A tryptophan on one β-strand marks this site on the Ig-like C2-type domain of human V-set and immunoglobulin domain-containing protein 10. The starting nanobody packs three aromatic side chains against it and runs its CDR3 alongside the strand. Every structure and binding effect described here is a computed prediction rather than a measurement.

Target sequence: VVIGEVHENVTLHCGNISGLRGQVTWYRNNSEPVFLLSSNSSLRPAEPRFSLVDATSLHIESLSLGDEGIYTCQEILNVTQWFQVWLQV

Starting nanobody: EVQLQASGGGLVQAGGSLRLSCAASGRTSNLFVSAWFRQAPGKEREFVTAIIWVYGLTSYTDSVKGRFTISRDNAKNTVYLEMNSLKPEDTAVYYCATWVLDRRASRPFTEDDAYWGQGTQVTVSS

A model of the two together, with the target as the first chain:
């Protein structure tokens, strides 16, 4: 579990995925995306407050209660394994 | 627990088409990824395609791009595989797999964490 406070920043780490070879992205379990993937496989944040740090970690600025929930990280091309993080705000 | 029922296989001539279905039942409120794998006799099971339920994002192995299409129906908790321009090398047992999110878990997930269907035979004759 990662615990964040409203209006503060948090970084979620993509743990224990061995053999990472490609671009990592993050999803959350609501209909609001974290990153957008273009047709040429380039990745950009859906909102400026989201960013990818250290190649694999999700940084979220200005937390709100709506950010609470389940986040997953995985390689874009390897959907059979991922790391799940619970974010409590 | 999630149960998966795969269906739609059969015998078809090369160049033909089939549509496979994989219906999920049980505790289906947190479906995350569904995928199709296939296994030909004497070979290891291989990844074919996957879809991420929330976003509808798809991934395909190179040998099926342009010929196979995965889709899902959120209301029926069902994924589909439309197979066109079938070739004899597509002959295999096709398995569907589904991963669900594990509330409040912070851990890795692999193929061992998926729920698997029983498979449906696809045979493509020349």
């Amino acid at each position: 579990v990662v615990i964040g406070e409203v209006h503060e920043n948090v970084t979620l780490h993509c743990g224990n995925i061995s053999g990472l070879r490609g671009q990592v992205t993050w999803y959350r379990n609501n209909s609001e995306p974290v990153f957008l993937l273009s047709s040429n496989s380039s990745l950009r944040p859906a909102e400026p407050r989201f960013s990818l740090v250290d190649a694999t970690s999700l940084h979220i600025e200005s937390l709100s209660l709506g950010d609470e929930g389940i986040y997953t990280c995985q390689e874009i091309l390897n959907v059979t394994q991922w790391f799940q993080v619970w974010l409590q705000v | 627990e999630v149960q998966l029922q795969a269906s739609g296989g059969g015998l078809v001539q090369a160049g033909g088409s089939l549509r496979l279905s994989c219906a999920a039942s049980g505790r289906t409120s947190n479906l995350f990824v569904s995928a199709w794998f296939r296994q030909a006799p004497g070979k290891e099971r291989e990844f074919v395609t996957a879809i991420i339920w929330v976003y509808g994002l798809t991934s395909y192995t190179d040998s099926v791009k342009g010929r196979f299409t995965i889709s899902r129906d959120n209301a029926k908790n069902t994924v589909y595989l439309e197979m066109n321009s079938l070739k004899p090398e597509d002959t295999a047992v096709y398995y569907c797999a589904t991963w669900v999110l594990d509330r409040r878990a912070s851990r890795p997930f692999t193929e061992d964490d998926a729920y698997w269907g029983q498979g449906t035979q696809v045979t493509v004759s020349s």

Numbering is sequential along each chain, with no antibody scheme, which makes that tryptophan the target's Trp82. Mutations are always in the nanobody. Each variant is built on, and compared with, the best design so far, called the reference.

## Variant 1

Val54Phe in CDR2 comes with Arg103Ala and Ala105Val in CDR3. Val54 grazes target Asn29, Arg103 grazes Ile70 and Gln84, and the Ala105 backbone hydrogen-bonds to Gln84. Computed binding goes up, and all three mutations enter the reference. Phe54 packs on target Pro33, Val105 keeps its bond, and Ala103 takes over a backbone bond to Gln84 from Asp102. A ring against proline is a plausible gain, though no mutation is tested alone.

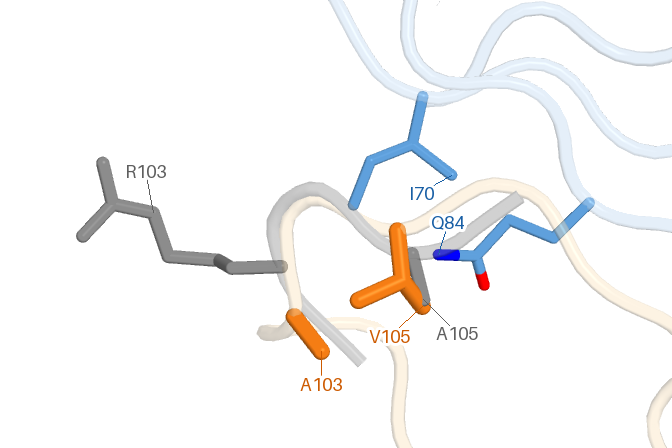
Ala105Val and Arg103Ala beside target Ile70 and Gln84, with old side chains gray, new ones orange and target residues blue. Only one of the repeated predictions is pictured each time, with dashes for its possible hydrogen bonds; the discussion ignores those that don't recur across predictions.

## Variant 2

Leu31Ile changes a CDR1 residue with no steady contact, and Leu57Phe a CDR2 residue that brushes target Tyr27. Predicted affinity is essentially unchanged, so neither is kept. Ile31 remains unengaged and Phe57 only skims Tyr27, so the extra ring appears to find little to cover in this pose.

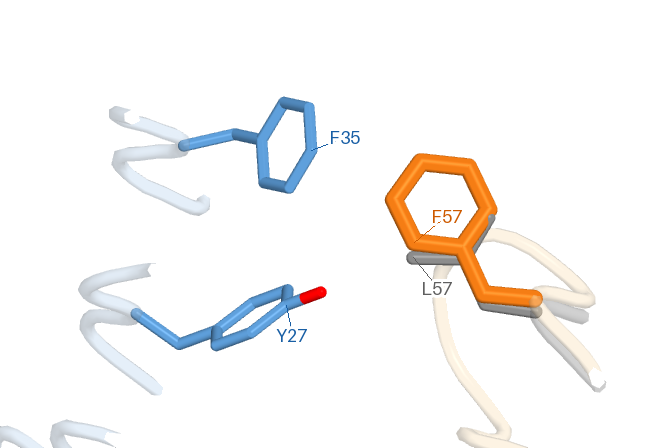
Leu57Phe with target Tyr27 and Phe35.

## Variant 3

Trp99Gln and Pro108Arg alter two CDR3 residues, the first lying on target Thr80 and Trp82, the second on Phe83. The pair is predicted to impair binding severely, and no reliable pose emerges. Both swap a packing ring for a flexible polar chain, probably a poor match for this aromatic stretch.

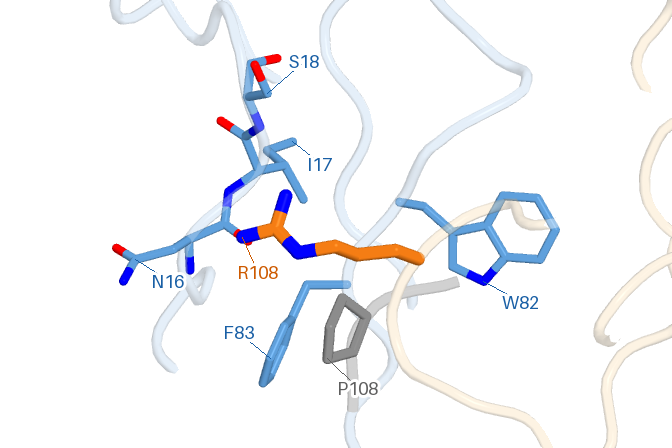
Pro108Arg overlaid on the reference pose, near target Asn16, Trp82 and Phe83.

## Variant 4

This variant combines Ile52Met, Phe54Tyr and Ser106Ala. In CDR2, Ile52 contacts target Tyr27 and Val79, and Phe54 contacts Pro33. In CDR3, Ser106 hydrogen-bonds to the backbone of Val1 and Trp86. Computed binding drops steeply, leaving the complex uncertain. Alanine lacks the hydroxyl for those bonds, but either CDR2 mutation could contribute.

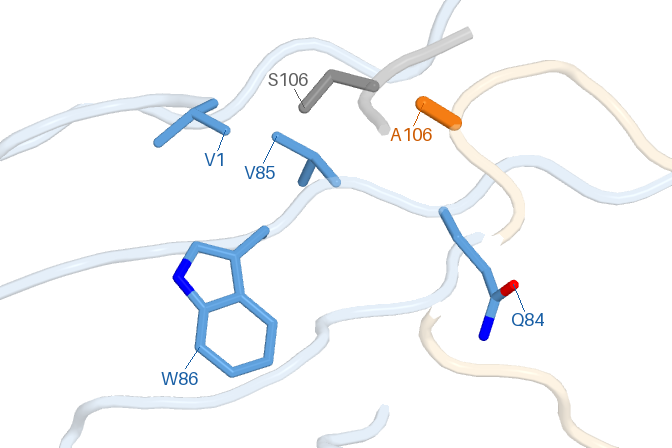
Ser106Ala with target Val1, Val85 and Trp86.

## Variant 5

Ser106Glu replaces the serine bonded to target Val1 and Trp86, while Pro108Gln replaces the proline on Phe83. Predicted affinity decreases sharply. Glu106 still bonds to Val1 and packs on Phe83 and Val85, but loses the Trp86 bond, and Gln108 makes only glancing contacts. The loop may need serine's compact geometry, proline's rigidity, or both.

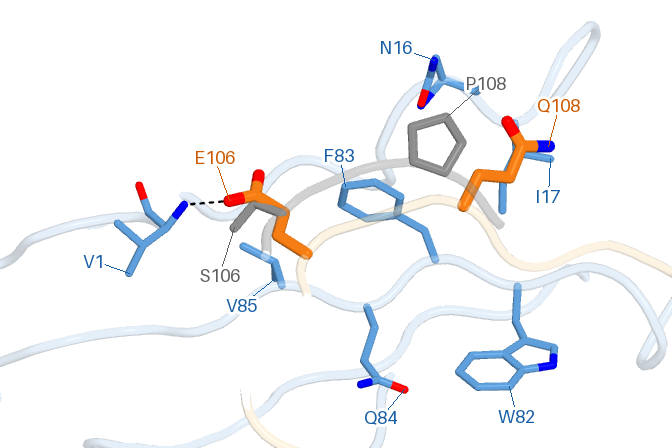
Ser106Glu and Pro108Gln among target Val1, Phe83 and Val85.

## Variant 6

Arg104Tyr changes the CDR3 residue resting on target Trp86, and Ser106Thr again changes the partner of the Val1 and Trp86 backbone. Computed binding goes far down, with no trustworthy pose. Threonine retains a hydroxyl, so either its added methyl is unwelcome or tyrosine fits poorly at 104.

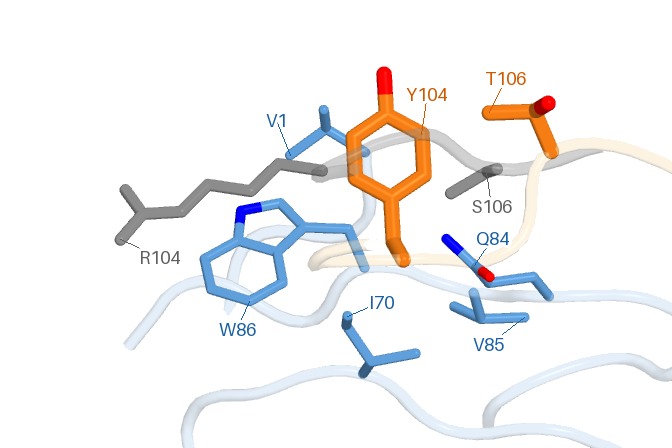
Ser106Thr and Arg104Tyr overlaid on the reference pose, by target Val1, Gln84 and Trp86.

## Variant 7

Phe32Tyr adds a hydroxyl to the CDR1 ring that sits on target Thr72, Gln74 and Trp82. With it comes Thr110His, at a CDR3 position just brushing Thr80. The result is a large decrease in predicted affinity, and the nanobody cannot be placed with confidence. Burying an unpartnered hydroxyl could be costly, although the bulkier histidine is also a suspect.

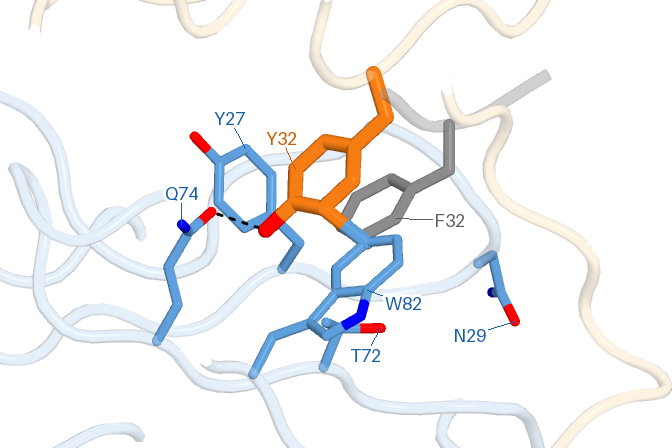
Phe32Tyr with target Thr72, Gln74 and Trp82.

## Variant 8

Ile52Val shortens the side chain on target Tyr27 and Val79. Phe109Glu replaces a CDR3 residue that packs on Trp82 and Gln84 and pairs with Trp82 backbone to backbone. These mutations are predicted to impair binding. Val52 trades Tyr27 for Gln74, and Glu109 holds no steady contact. A carboxylate is probably a poor substitute for a ring against tryptophan.

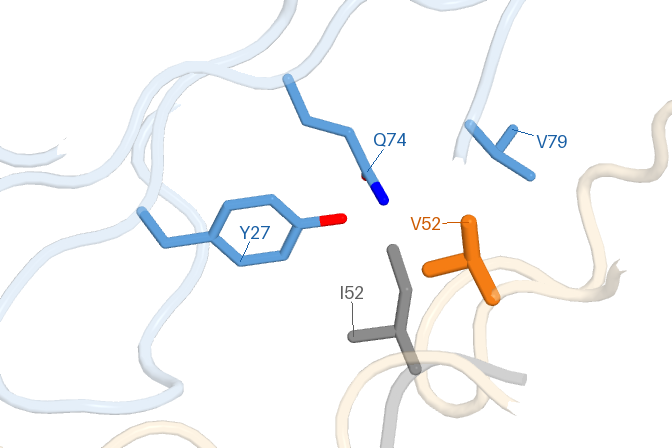
Ile52Val with target Tyr27, Gln74 and Val79.

## Variant 9

Phe32Leu, Phe54Ala and Arg107Tyr involve all three CDRs. Phe32 covers target Thr72, Gln74 and Trp82, Phe54 meets Pro33, and Arg107 pairs its backbone with that of Gln84. Computed binding falls heavily, and no pose is convincing. Removing two packing rings may be enough to explain this, so the effect of Tyr107 is unclear.

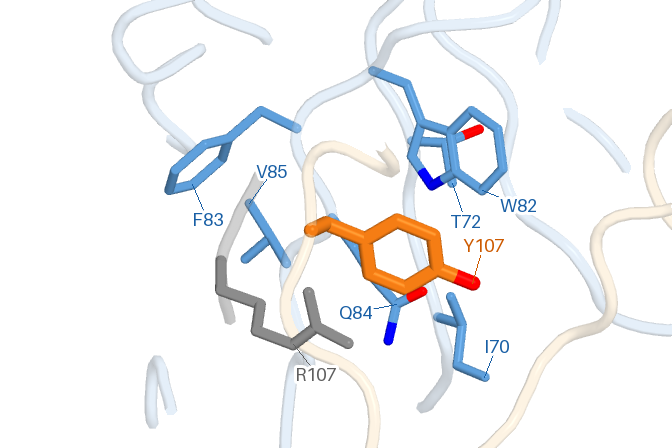
Arg107Tyr overlaid on the reference pose, near target Trp82, Phe83 and Gln84.

## Variant 10

Ser59Gly trims a CDR2 residue in light contact with target Leu77 and Val79, and Trp99Arg replaces the indole on Thr80 and Trp82. Predicted affinity decreases greatly, without a dependable model of the complex. As in variant 3, losing the broad tryptophan surface is a likely cause, and glycine may also loosen CDR2.

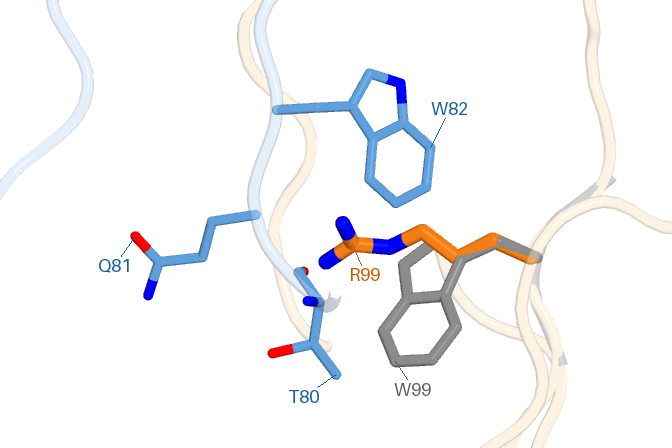
Trp99Arg overlaid on the reference pose, with target Thr80, Gln81 and Trp82.

## Variant 11

Ser59Val changes the same serine beside target Leu77 and Val79, while Asp102Glu lengthens a CDR3 residue that grazes Ile70. Together they are predicted to improve binding, and this becomes the reference. Val59 packs on Val79, plausibly suiting that nonpolar loop better than serine does. The Glu102 backbone takes over the Gln84 bond from Ala103, which now rests on target Trp86. Nanobody Tyr55 also gains a bond to the Arg28 backbone, so the benefit may be distributed.

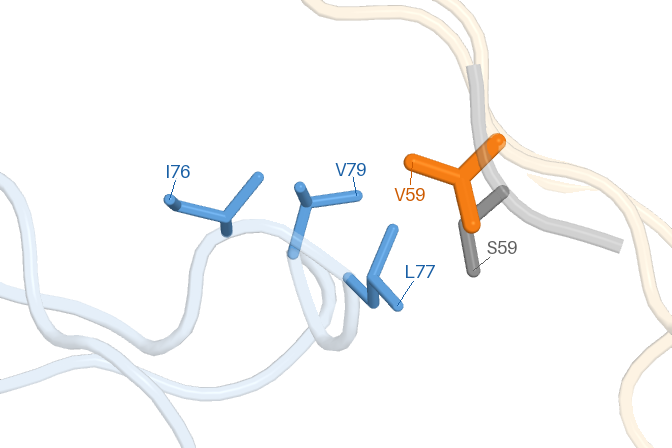
Ser59Val with target Ile76, Leu77 and Val79.

## Variant 12

The mutations are Tyr55Phe, Val105Ile and Phe109Ser. In CDR2, Tyr55 packs on target Tyr27 and Pro33 and bonds to Arg28. Val105 bonds through its backbone to Gln84, and Phe109 lies on Trp82 and Gln84. Computed binding goes down a long way. Phe55 keeps only Tyr27, and Ile105 exchanges its bond for contact with Trp82. Ser109 stays on Trp82 and adds hydrogen bonds, which apparently cannot offset the combined losses.

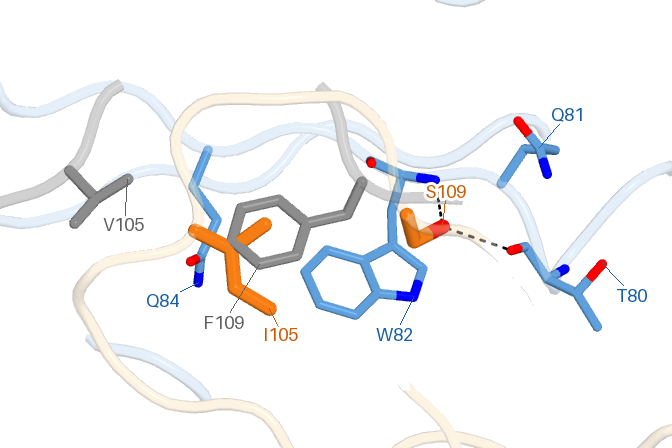
Phe109Ser and Val105Ile with target Thr80, Trp82 and Gln84.

## Variant 13

Leu57Arg and Phe109Arg put positive charges at the fringe of target Tyr27 and against Trp82 and Gln84, respectively. Predicted affinity decreases markedly. The pose shifts, with Arg57 bonding to the Ile76 backbone and Arg109 keeping Trp82 while bonding to Gln84. Nanobody Tyr55 loses its Arg28 bond. The new polar contacts may not repay the cost of partly burying two charges.

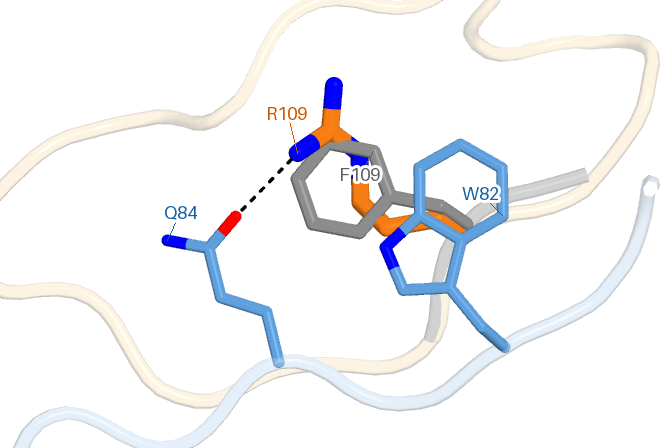
Phe109Arg with target Trp82 and Gln84.

## Variant 14

Phe32Met replaces the ring on target Thr72 and Trp82, and Arg104Thr shortens the side chain on Trp86. This is predicted to impair binding substantially. Both new residues keep the same partners, so their contacts do not explain the decline. Farther away, nanobody Tyr55 lets go of Arg28 and Pro33, which may reflect a subtly different fit.

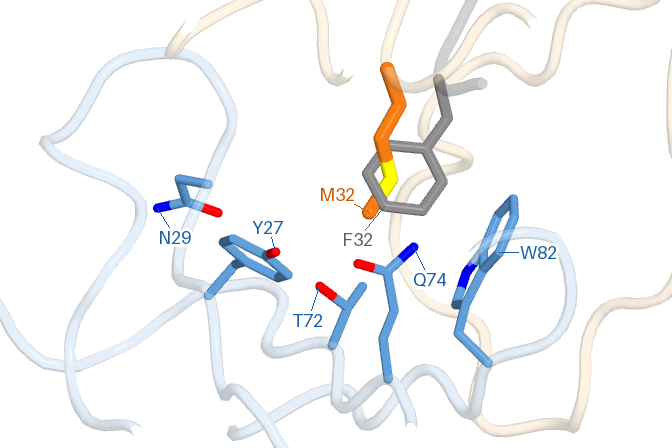
Phe32Met with target Tyr27, Thr72 and Trp82.

## Variant 15

Ile52Val shrinks the residue on target Tyr27, and Trp99Thr the one spanning Thr80 and Trp82. Down goes computed binding, by a wide margin. Val52 hardly reaches Tyr27, and Thr99 retains only Trp82. Nanobody Phe37, Phe47 and Ala50 pick up contacts with Thr80 or Val79, but these seemingly cannot replace the lost bulk.

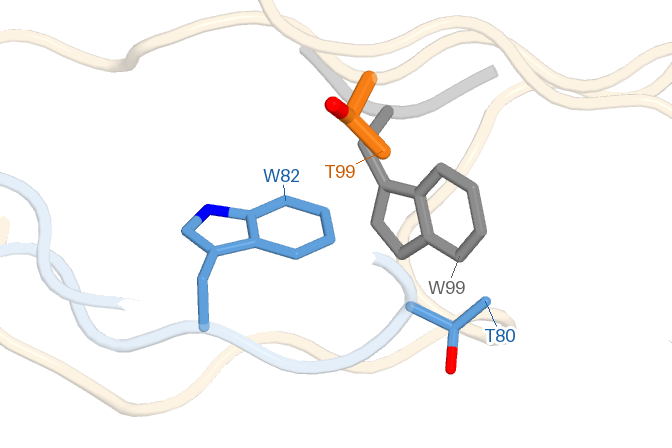
Trp99Thr with target Thr80 and Trp82.

## Variant 16

Arg107Met and Phe109Gln change the residues whose backbones pair with target Gln84 and Trp82, respectively. A large decrease in predicted affinity follows. The nanobody shifts and both pairings disappear, leaving Met107 without a steady partner and Gln109 simply touching Trp82. The original side chains probably help hold the main chain in register.

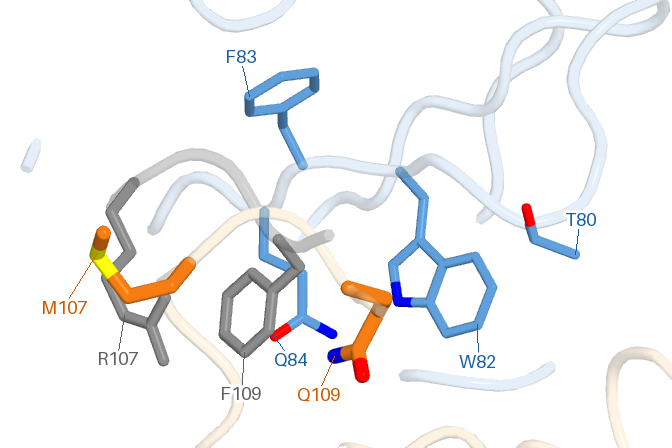
Phe109Gln and Arg107Met along target Trp82, Phe83 and Gln84.

## Variant 17

Leu57Ile reshapes the side chain skimming target Tyr27, and Leu101Gln alters a CDR3 residue packed on Asn29 and Ile70. Computed binding goes down. Ile57 remains marginal, while Gln101 keeps Ile70 and hydrogen-bonds to Asn29 and Thr72. Those bonds may not compensate for stripping water from the amide, where leucine pays no such price.

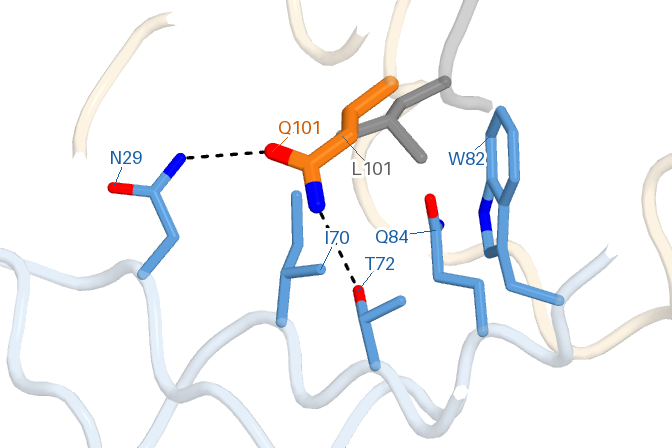
Leu101Gln with target Asn29, Ile70 and Thr72.

## Variant 18

Leu31Ile and Leu57Phe are applied to the current reference, where Leu31 has no steady contact and Leu57 brushes target Tyr27. Predicted affinity increases, and both are kept. Ile31 only grazes Asn30, but Phe57 packs on Leu37, Ile76 and Val79, making it the likelier contributor. Nanobody Phe32 also gains Tyr27 and Gln74. The same pair is neutral in variant 2, so Val59 and Glu102, added in between, may help the ring reach this hydrophobic patch.

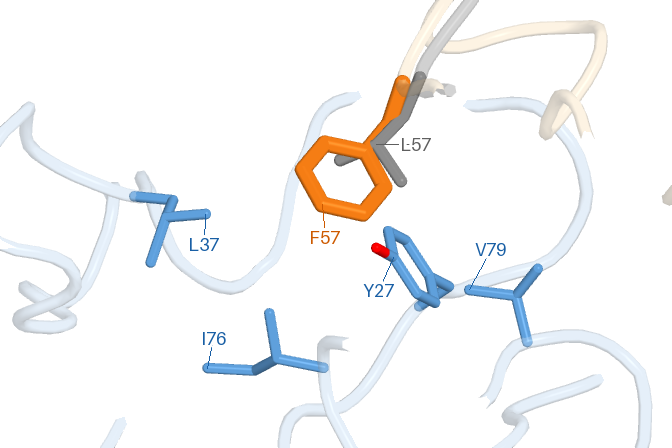
Leu57Phe with target Tyr27, Leu37, Ile76 and Val79.

## What the target wants

Variant 18 is the best design overall, carrying Leu31Ile, Val54Phe, Leu57Phe, Ser59Val, Asp102Glu, Arg103Ala and Ala105Val. Its computed binding is far above that of the starting nanobody, and its interface is modelled with moderate confidence.

Final nanobody: EVQLQASGGGLVQAGGSLRLSCAASGRTSNIFVSAWFRQAPGKEREFVTAIIWFYGFTVYTDSVKGRFTISRDNAKNTVYLEMNSLKPEDTAVYYCATWVLEARVSRPFTEDDAYWGQGTQVTVSS

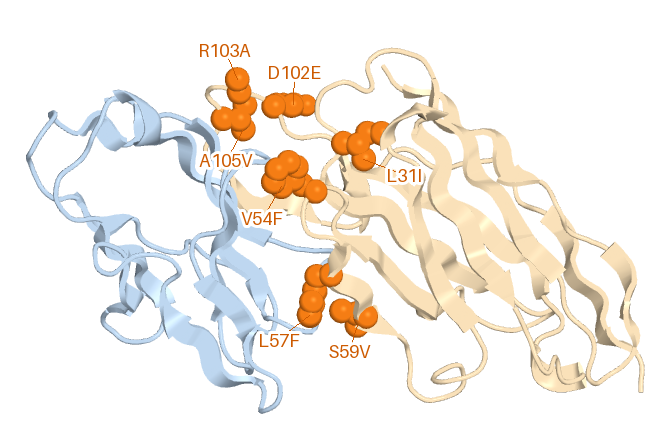
The final complex, with the target pale blue, the nanobody pale orange and side chains that differ from the start as orange spheres.

The predictions favor an aromatic cluster around target Trp82, formed by nanobody Phe32, Trp99 and Phe109, with nonpolar Leu101 alongside on Ile70. They also favor keeping CDR3 in register with the target strand. Arg107 and Phe109 pair with its backbone, Pro108 rests on Phe83, Arg104 lies on Trp86, and the small Ser106 bonds to the Val1 and Trp86 backbone.

In CDR2, the preference is for hydrophobic side chains. Phe57 and Val59 cover the patch formed by target Leu37, Ile76, Leu77 and Val79, while Ile52 bridges Tyr27 and Val79. Phe54 and Tyr55 line the loop from Asn30 to Pro33, where the tyrosine also supplies hydrogen bonds.

The predictions argue against shrinking the aromatic cluster or making it polar, replacing Ser106 or Pro108, and trading nonpolar packing for extra hydrogen bonds. Because every variant carries several mutations, each preference for a single position remains an inference.